Q: The target is an Enterococcus protein containing a bacterial transcription activator effector binding domain: METIRFIRLPKCKAITSGYAYNEEPFQKNGKLELFDSFWSKLDQSRVDNWYSRDYLMYGREQDAMIWYYAVPDDFDQDVSPWEVVELEGGLYACAAANAGSFKDEQQVYGEIKKYIADSERFILDERENHYDLCTVMTPSDAAEALGYSQIEIMVPVRIAEPDSLKK

The starting nanobody, numbered sequentially along its chain, is: EVQLVESGGGLVQPGGSLRLSCAASGFSISTYTMAWFRQAPGKEREFVAESNPKGTTAYGASVVGRFTMSRDDSKNTVYLQMNSLRAEDTAVYYCAAKGKTPSGIWLQYWGQGTLVTVSS

Folding the sequences together gives this model.
Amino acid sequence: METIRFIRLPKCKAITSGYAYNEEPFQKNGKLELFDSFWSKLDQSRVDNWYSRDYLMYGREQDAMIWYYAVPDDFDQDVSPWEVVELEGGLYACAAANAGSFKDEQQVYGEIKKYIADSERFILDERENHYDLCTVMTPSDAAEALGYSQIEIMVPVRIAEPDSLKK
Amino acid sequence: EVQLVESGGGLVQPGGSLRLSCAASGFSISTYTMAWFRQAPGKEREFVAESNPKGTTAYGASVVGRFTMSRDDSKNTVYLQMNSLRAEDTAVYYCAAKGKTPSGIWLQYWGQGTLVTVSS
Repeated sequence: METIRFIRLPKCKAITSGYAYNEEPFQKNGKLELFDSFWSKLDQSRVDNWYSRDYLMYGREQDAMIWYYAVPDDFDQDVSPWEVVELEGGLYACAAANAGSFKDEQQVYGEIKKYIADSERFILDERENHYDLCTVMTPSDAAEALGYSQIEIMVPVRIAEPDSLKK
Repeated sequence: EVQLVESGGGLVQPGGSLRLSCAASGFSISTYTMAWFRQAPGKEREFVAESNPKGTTAYGASVVGRFTMSRDDSKNTVYLQMNSLRAEDTAVYYCAAKGKTPSGIWLQYWGQGTLVTVSS
């Protein structure tokens, strides 16, 4: 049984790590570890710290991980060596999974995909560079106390259009 | 440099057995959830088994009772013992690892895969 939520993310600016290929993700001083250290310091200084605003995704064509940290529209700081990009946003079908379990993530992801495949109203949004997102929901100290963490798996979708409207 | 290198794949008859190994280098598996996935041609990757740092294991429904995953932290290696193999077990088998960054994000790394063919 699914507990799927639909979330619309706005178009926004984000700082990105760029793609991190298999040989980089877990290395000391690797790209993702350095990016983690960078955005975590930036995040500590913000007063609008209500939600996770970092998104990790797997780029299927690149076979690589990429990380984003969303910033306000008026953000203008120099973030070298990182880059600022725009995230298009859009509609996402979302569900929570146990972050420490491949099994649970695969099951939840499969449930989302099946829900969309069975739907007459939604279809996958397969635009170029518009991939699944995931974000950590459980703060680290809560995760230590509970013995598990949750992530939100977010699959991009759009509302299906009748063919007569495309003309 | 981080690597996961699978080995032990090959051709086997239905009802047979194989043991896969995945040797990790560049990091210690002792704090990582290790897993096996498989992908048959034209299909999505399917979860097969996982072992968390506490040694708790879990299995995919299609392999429960036939496959056994184990880990040897001292050798930095995980294993998949596959028994009672069937034609539908034919796939490329991938080793995977996921670990937690200091900020609490779970990152993952994948091996190159090893081919298992079950055929008469």

A: Every structure and binding effect here is a computer prediction, not a measurement.

Q: The first step makes G99I, L107T and Q108R in the nanobody's CDR3. What happens?

A: G99 grazes target F26, L107 rests against target F26, L32 and L56, and Q108 meets target F102. Predicted binding is reduced, so the starting design remains the template. I99 and R108 contact target F26 and F102 respectively, but T107 keeps only F26. A small polar side chain may cover that hydrophobic patch poorly.

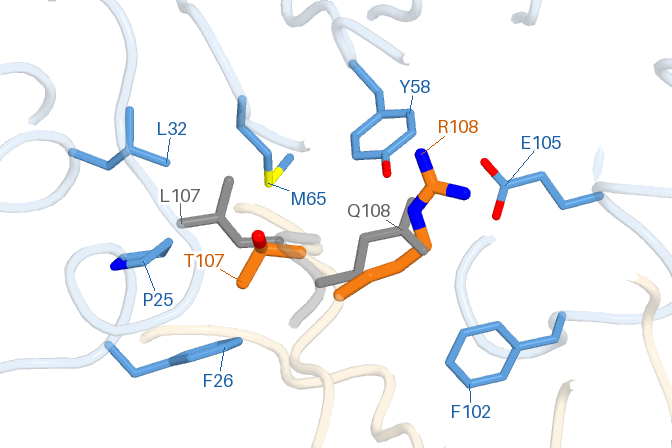
Q108R and L107T near target F26, L32 and F102, with old side chains gray, new ones orange and target residues blue. Only one of the repeated predictions is pictured each time, with dashes for its possible hydrogen bonds; the text counts only contacts that most of the models share.

Q: What about E50K, Y59F and G99K?

A: In CDR2, E50 hydrogen-bonds to target S101 and the backbone of F102 and K103, while Y59's backbone bonds to target K103. G99 skims target F26. The variant is a far poorer predicted binder, with no reliable pose. Lysine cannot accept hydrogen bonds as glutamate does, making E50K a plausible cause.

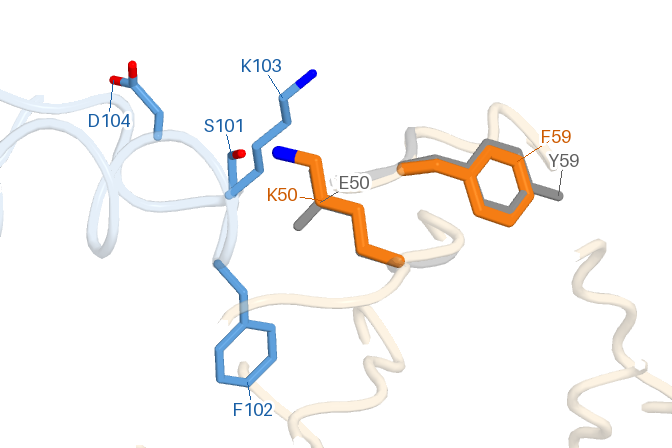
E50K and Y59F laid onto the template's pose, near target S101, F102 and K103.

Q: And Y32F, K98Q and S103G?

A: Y32 in CDR1 lies against target F26. In CDR3, K98 bonds to the target's A99 backbone, touches F102 and forms a salt bridge with E105, while S103 bonds to target D36. Predicted binding is sharply reduced. No dependable complex emerges, so the loss of polar anchors is only a possible explanation.

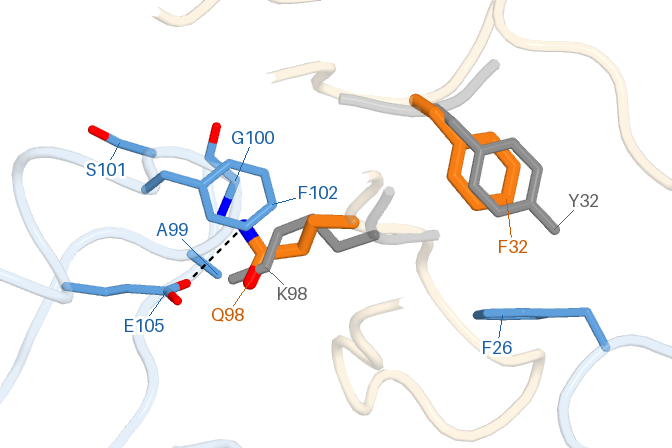
K98Q and Y32F with target F26, A99, F102 and E105.

Q: How do K98L, W106Y and Q108R fare?

A: K98 links to target A99 and E105, W106 covers target A99 and G100, and Q108 touches target F102. This is a poorer predicted binder. Y106 keeps tryptophan's contacts and R108 takes over the salt bridge, but L98 only rests against target G100 and F102. Its missing hydrogen bond to the target backbone may matter.

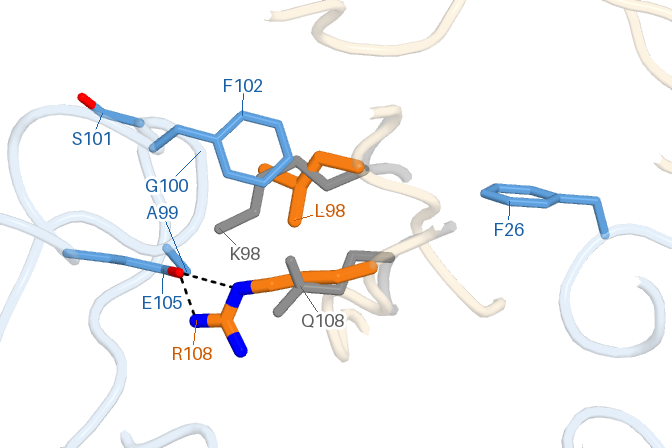
K98L and Q108R beside target G100, F102 and E105.

Q: What comes of E50D, K98T and S103R?

A: E50 holds the target's S101 to K103 stretch, K98 its A99 and E105, and S103 its D36. Predicted binding is greatly reduced, and the nanobody cannot be placed with confidence. Shortening two hydrogen-bonding side chains while enlarging a third may disturb too many anchors.

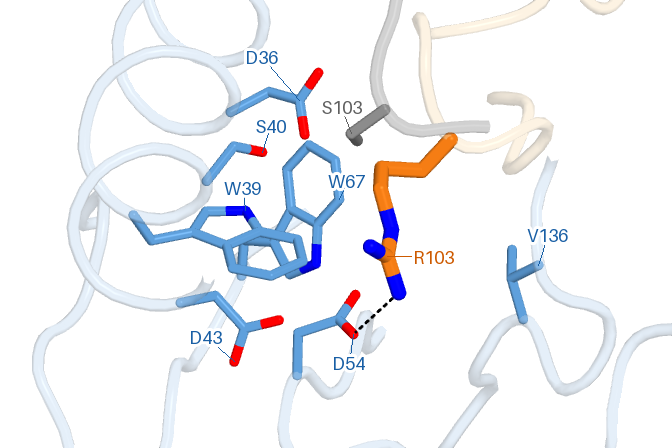
S103R among target D36, W39, D54 and W67.

Q: The next step combines P102S, W106Y and L107I. How does it go?

A: P102 brushes target D36 and S140, W106 covers target A99 and G100, and L107 sits on target F26, L32 and L56. Predicted binding is improved, and this becomes the template. S102 has no consistent contact, Y106 keeps the same partners, I107 meets target F26 and M65, and nanobody T101 reaches F26 too. CDR3 may settle more comfortably, though no single mutation can be credited.

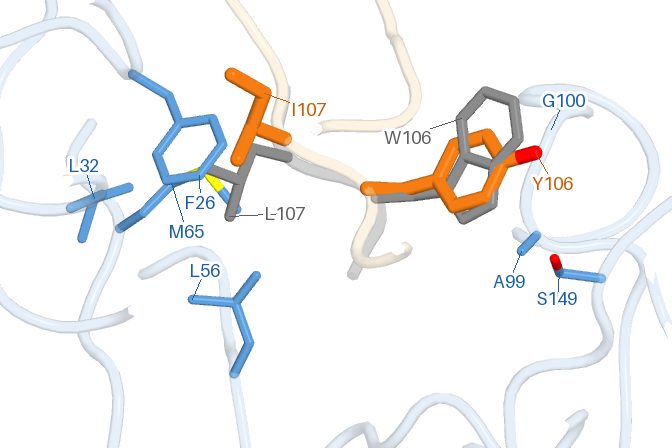
W106Y and L107I with target F26, M65, A99 and G100.

Q: What does A97T do alone?

A: A97, at the base of CDR3, hardly reaches target F102. The mutation reduces predicted binding and is dropped. T97 touches target F26, but nanobody V2 loses target P25 and I107 loses target M65. The branched side chain may nudge its neighbours out of place in this template.

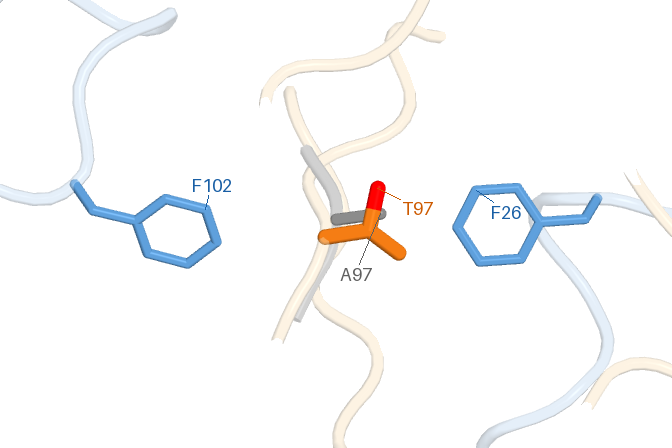
A97T near target F26 and F102.

Q: How about E50Y, Y106Q and Q108M?

A: E50 bonds to target S101 through K103, Y106 covers target A99 and G100, and Q108 touches target M65 and F102. The result is a much poorer predicted binder, lacking a trustworthy pose. Bulky tyrosine probably cannot reproduce glutamate's bonds, though the other mutations may contribute.

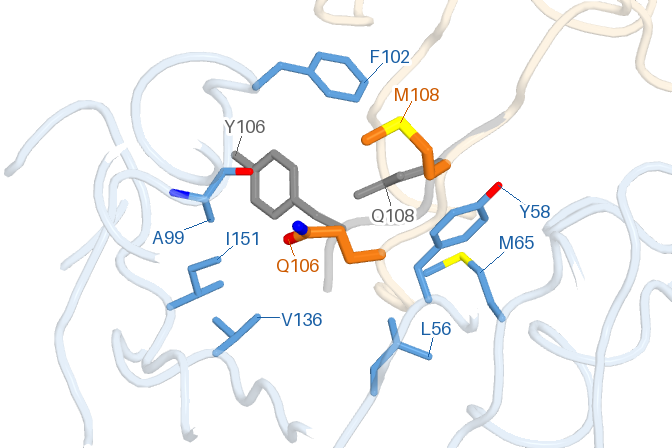
Y106Q and Q108M laid onto the template's pose, near target M65, A99 and F102.

Q: And K98N by itself?

A: K98 bonds to the target's A99 backbone, lies along G100 and F102, and pairs with E105. Predicted binding is strongly reduced. N98 bonds to the target's G100 backbone instead, without a salt bridge, and nanobody V2, I107 and W110 lose contacts with target P25, M65 and N22. This template seems unable to take the shorter side chain without loosening elsewhere.

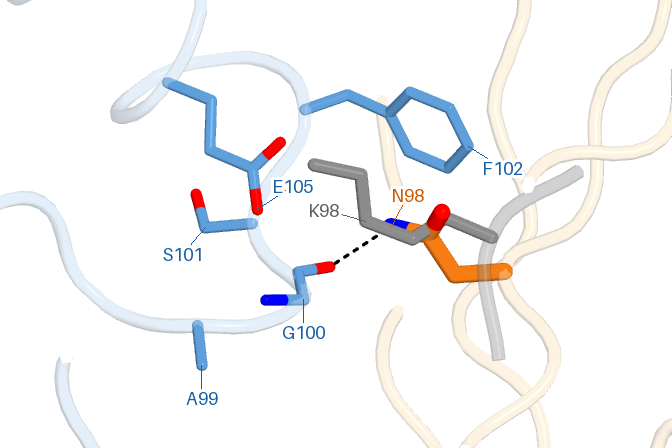
K98N beside target A99, G100, F102 and E105.

Q: What follows from E50H, Y106W and Y109W?

A: E50 anchors target S101 through K103, Y106 lies over target A99 and G100, and Y109 bonds to the target's F26 backbone. Predicted binding is reduced by a wide margin, and the pose is uncertain. The starting design accommodates W106, so suspicion falls more on the other two mutations.

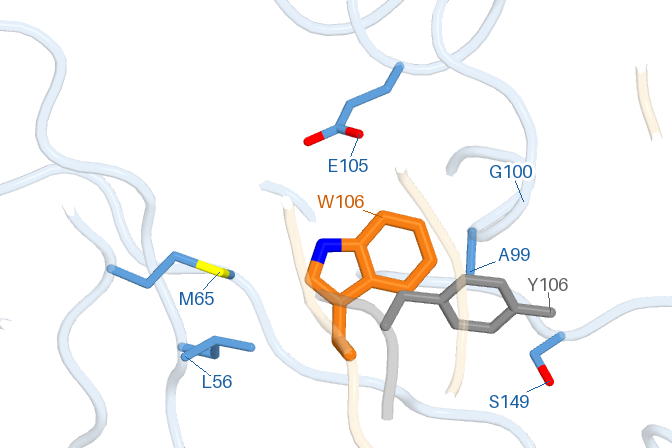
Y106W laid onto the template's pose, near target A99, G100 and S149.

Q: What happens with A97T, G99F and K100E?

A: A97 grazes target F102, G99 has no regular partner, and K100 skims target A143 and S149. Together the mutations give a better predicted binder, which becomes the template. F99 rests on target F26 and Q27, while T97 and E100 make only marginal contact. Nanobody S102 now bonds to target D36, and S103 moves from D36 to target D54 and W39, although contacts with target W67 and M65 are lost. Aromatic packing and a rearranged loop may explain the gain, but the mutations' shares are unknown.

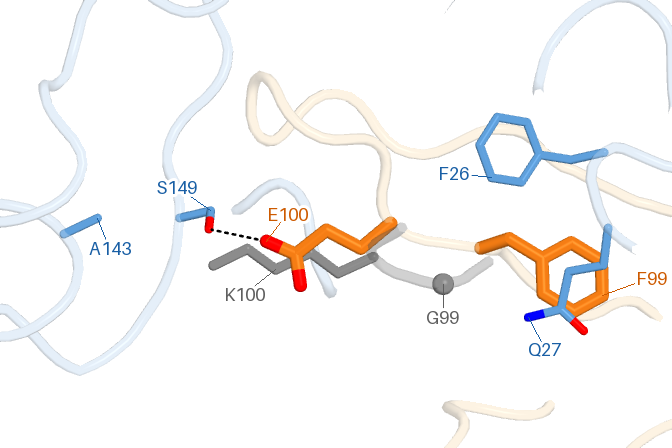
K100E and G99F with target F26, Q27, A143 and S149.

Q: What does S103R do on its own?

A: S103 sits against target W39 and hydrogen-bonds to target D54. Predicted binding is greatly reduced. R103 keeps the W39 contact but loses the D54 bond, and gains elsewhere, including a salt bridge from nanobody E44 to target K113, do not compensate. Despite the nearby acidic residues, this site seems to suit a small hydroxyl better than a long cation.

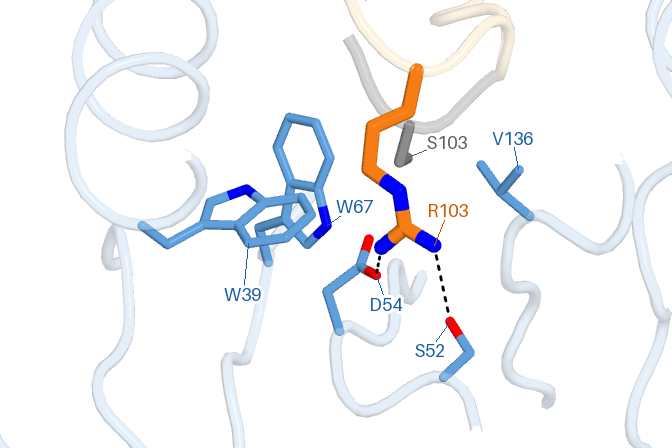
S103R near target W39, D54 and W67.

Q: And Y32T, A35Y and K98Y?

A: In CDR1, Y32 bonds to target Q27 and A35 touches target F102, while K98 engages target A99, G100, F102 and E105. This variant is a far poorer predicted binder. T32 has no lasting contact, and Y98 bonds to the target's G100 backbone. Both new tyrosines touch target F102, but nanobody T33 and F47 lose it, suggesting that the added rings crowd its pocket.

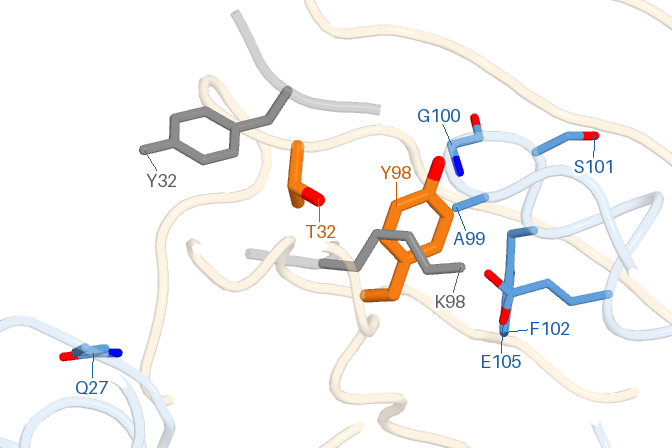
K98Y and Y32T with target Q27, G100, F102 and E105.

Q: What about reverting position 107 with I107L?

A: I107 contacts target F26, L32 and L56. With leucine, predicted binding is reduced. L107 misses target L56, and the loop shifts, with nanobody T101 leaving target F26 and S103 trading target D54 for D36. Since the two side chains are the same size, isoleucine's branching probably fits this loop better.

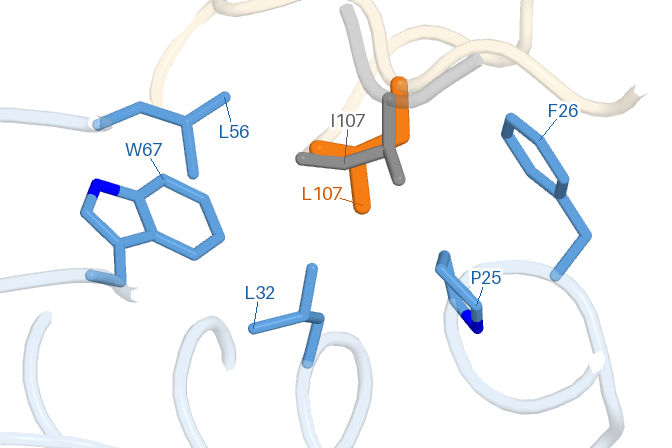
I107L beside target F26, L32 and L56.

Q: How does the step with E50H, Y106W and Y109H turn out?

A: E50 bonds to target S101 and the F102 backbone, Y106 covers target A99 and G100, and Y109 leans on target N22 and P25. Predicted binding is sharply reduced, with no convincing placement. Every variant replacing E50 behaves this way, which implicates the lost carboxylate, although other mutations always accompany it.

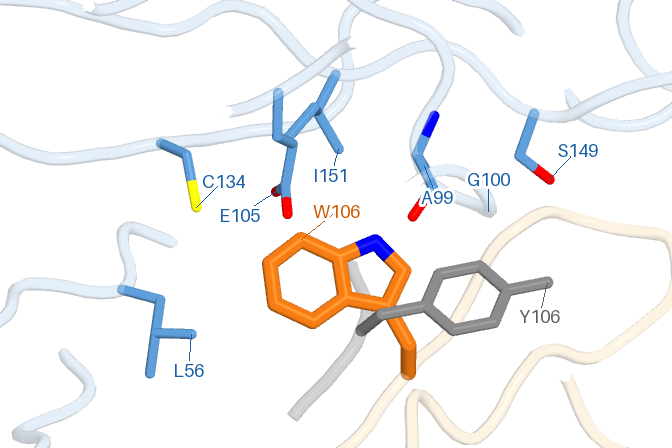
Y106W laid onto the template's pose, near target A99, G100 and I151.

Q: What of A35P, E100R and Y109F?

A: A35 meets target F102, E100 brushes target F26, and Y109 touches target N22 and P25. The combination makes a much poorer predicted binder. P35 retains its contact, R100 grazes target S149, and F109 keeps only N22. Nanobody A96 loses target F102, and R45 loses its backbone bond to target Q106. Proline may distort the strand beneath the F102 pocket.

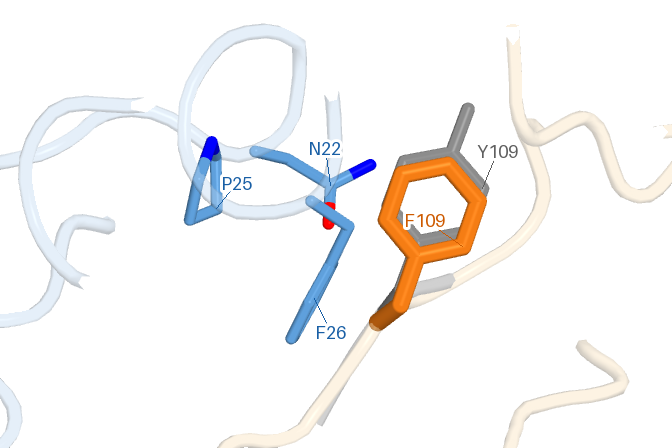
Y109F near target N22, P25 and F26.

Q: And E100Y, S102R and S103M?

A: E100 skims target F26, S102 bonds to target D36 through both backbone and side chain, and S103 engages target W39 and D54. Predicted binding is heavily reduced. Y100 gains bonds to the target's A99 and G100 backbone, but R102 keeps only its backbone bond and M103 only the W39 contact. Losing both serine hydroxyls may outweigh the gain.

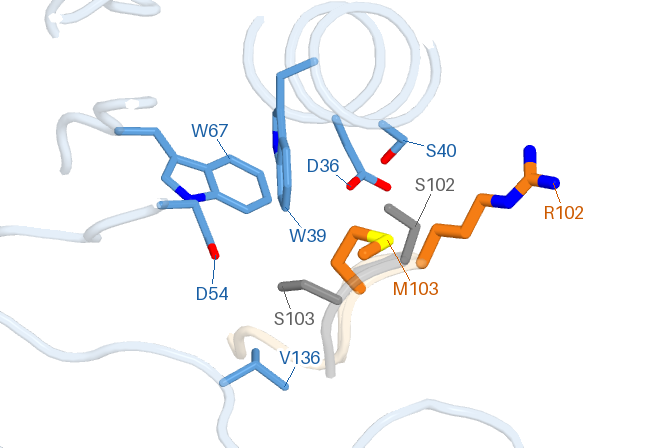
S103M and S102R among target D36, W39 and D54.

Q: What does K98N do in the current template?

A: K98 still bonds to the target's A99 backbone, touches G100 and F102, and pairs with E105. Predicted binding is improved, and the mutation is kept. N98 bonds to the target's G100 backbone and touches F102. The salt bridge disappears as before, but this time no contacts are lost elsewhere. The loop carrying T97, F99 and E100 may support asparagine better, though the contacts alone do not explain the gain.

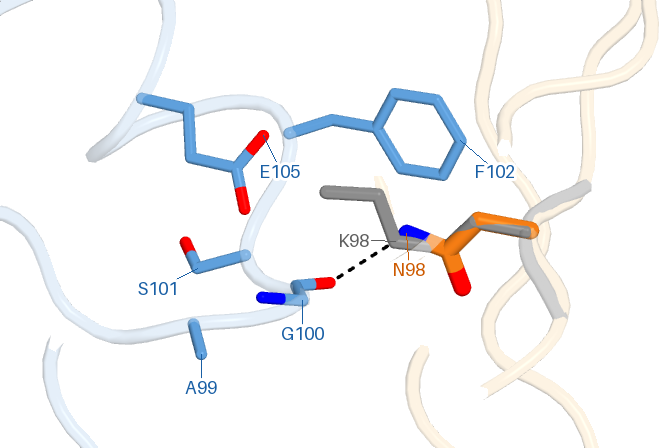
K98N with target A99, G100, F102 and E105.

Q: Which design is best overall?

A: The one carrying A97T, K98N, G99F, K100E, P102S, W106Y and L107I, all in CDR3. It is a far better predicted binder than the starting design, with a confidently modelled interface. Its sequence is: EVQLVESGGGLVQPGGSLRLSCAASGFSISTYTMAWFRQAPGKEREFVAESNPKGTTAYGASVVGRFTMSRDDSKNTVYLQMNSLRAEDTAVYYCATNFETSSGIYIQYWGQGTLVTVSS

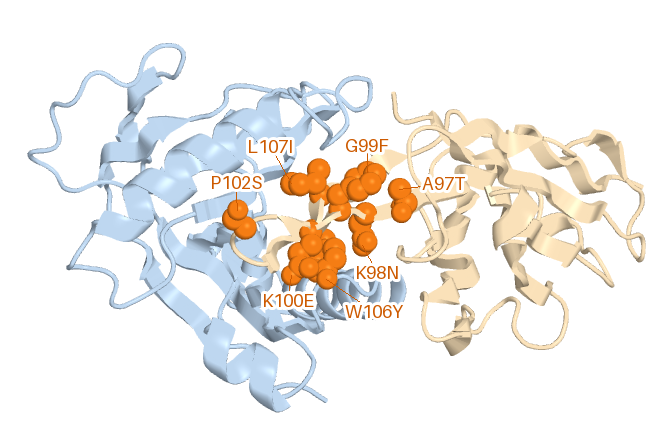
The whole final complex, with the target pale blue, the nanobody pale orange and the mutated side chains as orange spheres.

Q: What does this target want from a binder?

A: The predictions favor a pocket around target F102, lined by nanobody T33, A35, F37, F47, A96, N98 and Q108. Beside it, they favor glutamate at 50 bonding to target S101 through K103, and an aromatic residue at 106 over target A99 and G100. Position 98 suits a backbone-bonding lysine or asparagine, depending on the surrounding loop.

At the target's hydrophobic patch of F26, L32 and L56, they favor isoleucine at 107, with nanobody F99 also covering F26. Serines at 102 and 103 supply small hydrogen-bonding groups for target D36 and D54.

The predictions argue against long side chains at 103 and, from combined mutations only, against replacing E50 or Y109 or putting tyrosine or proline at 35. They also favor revisiting a rejected mutation once its neighbours have changed.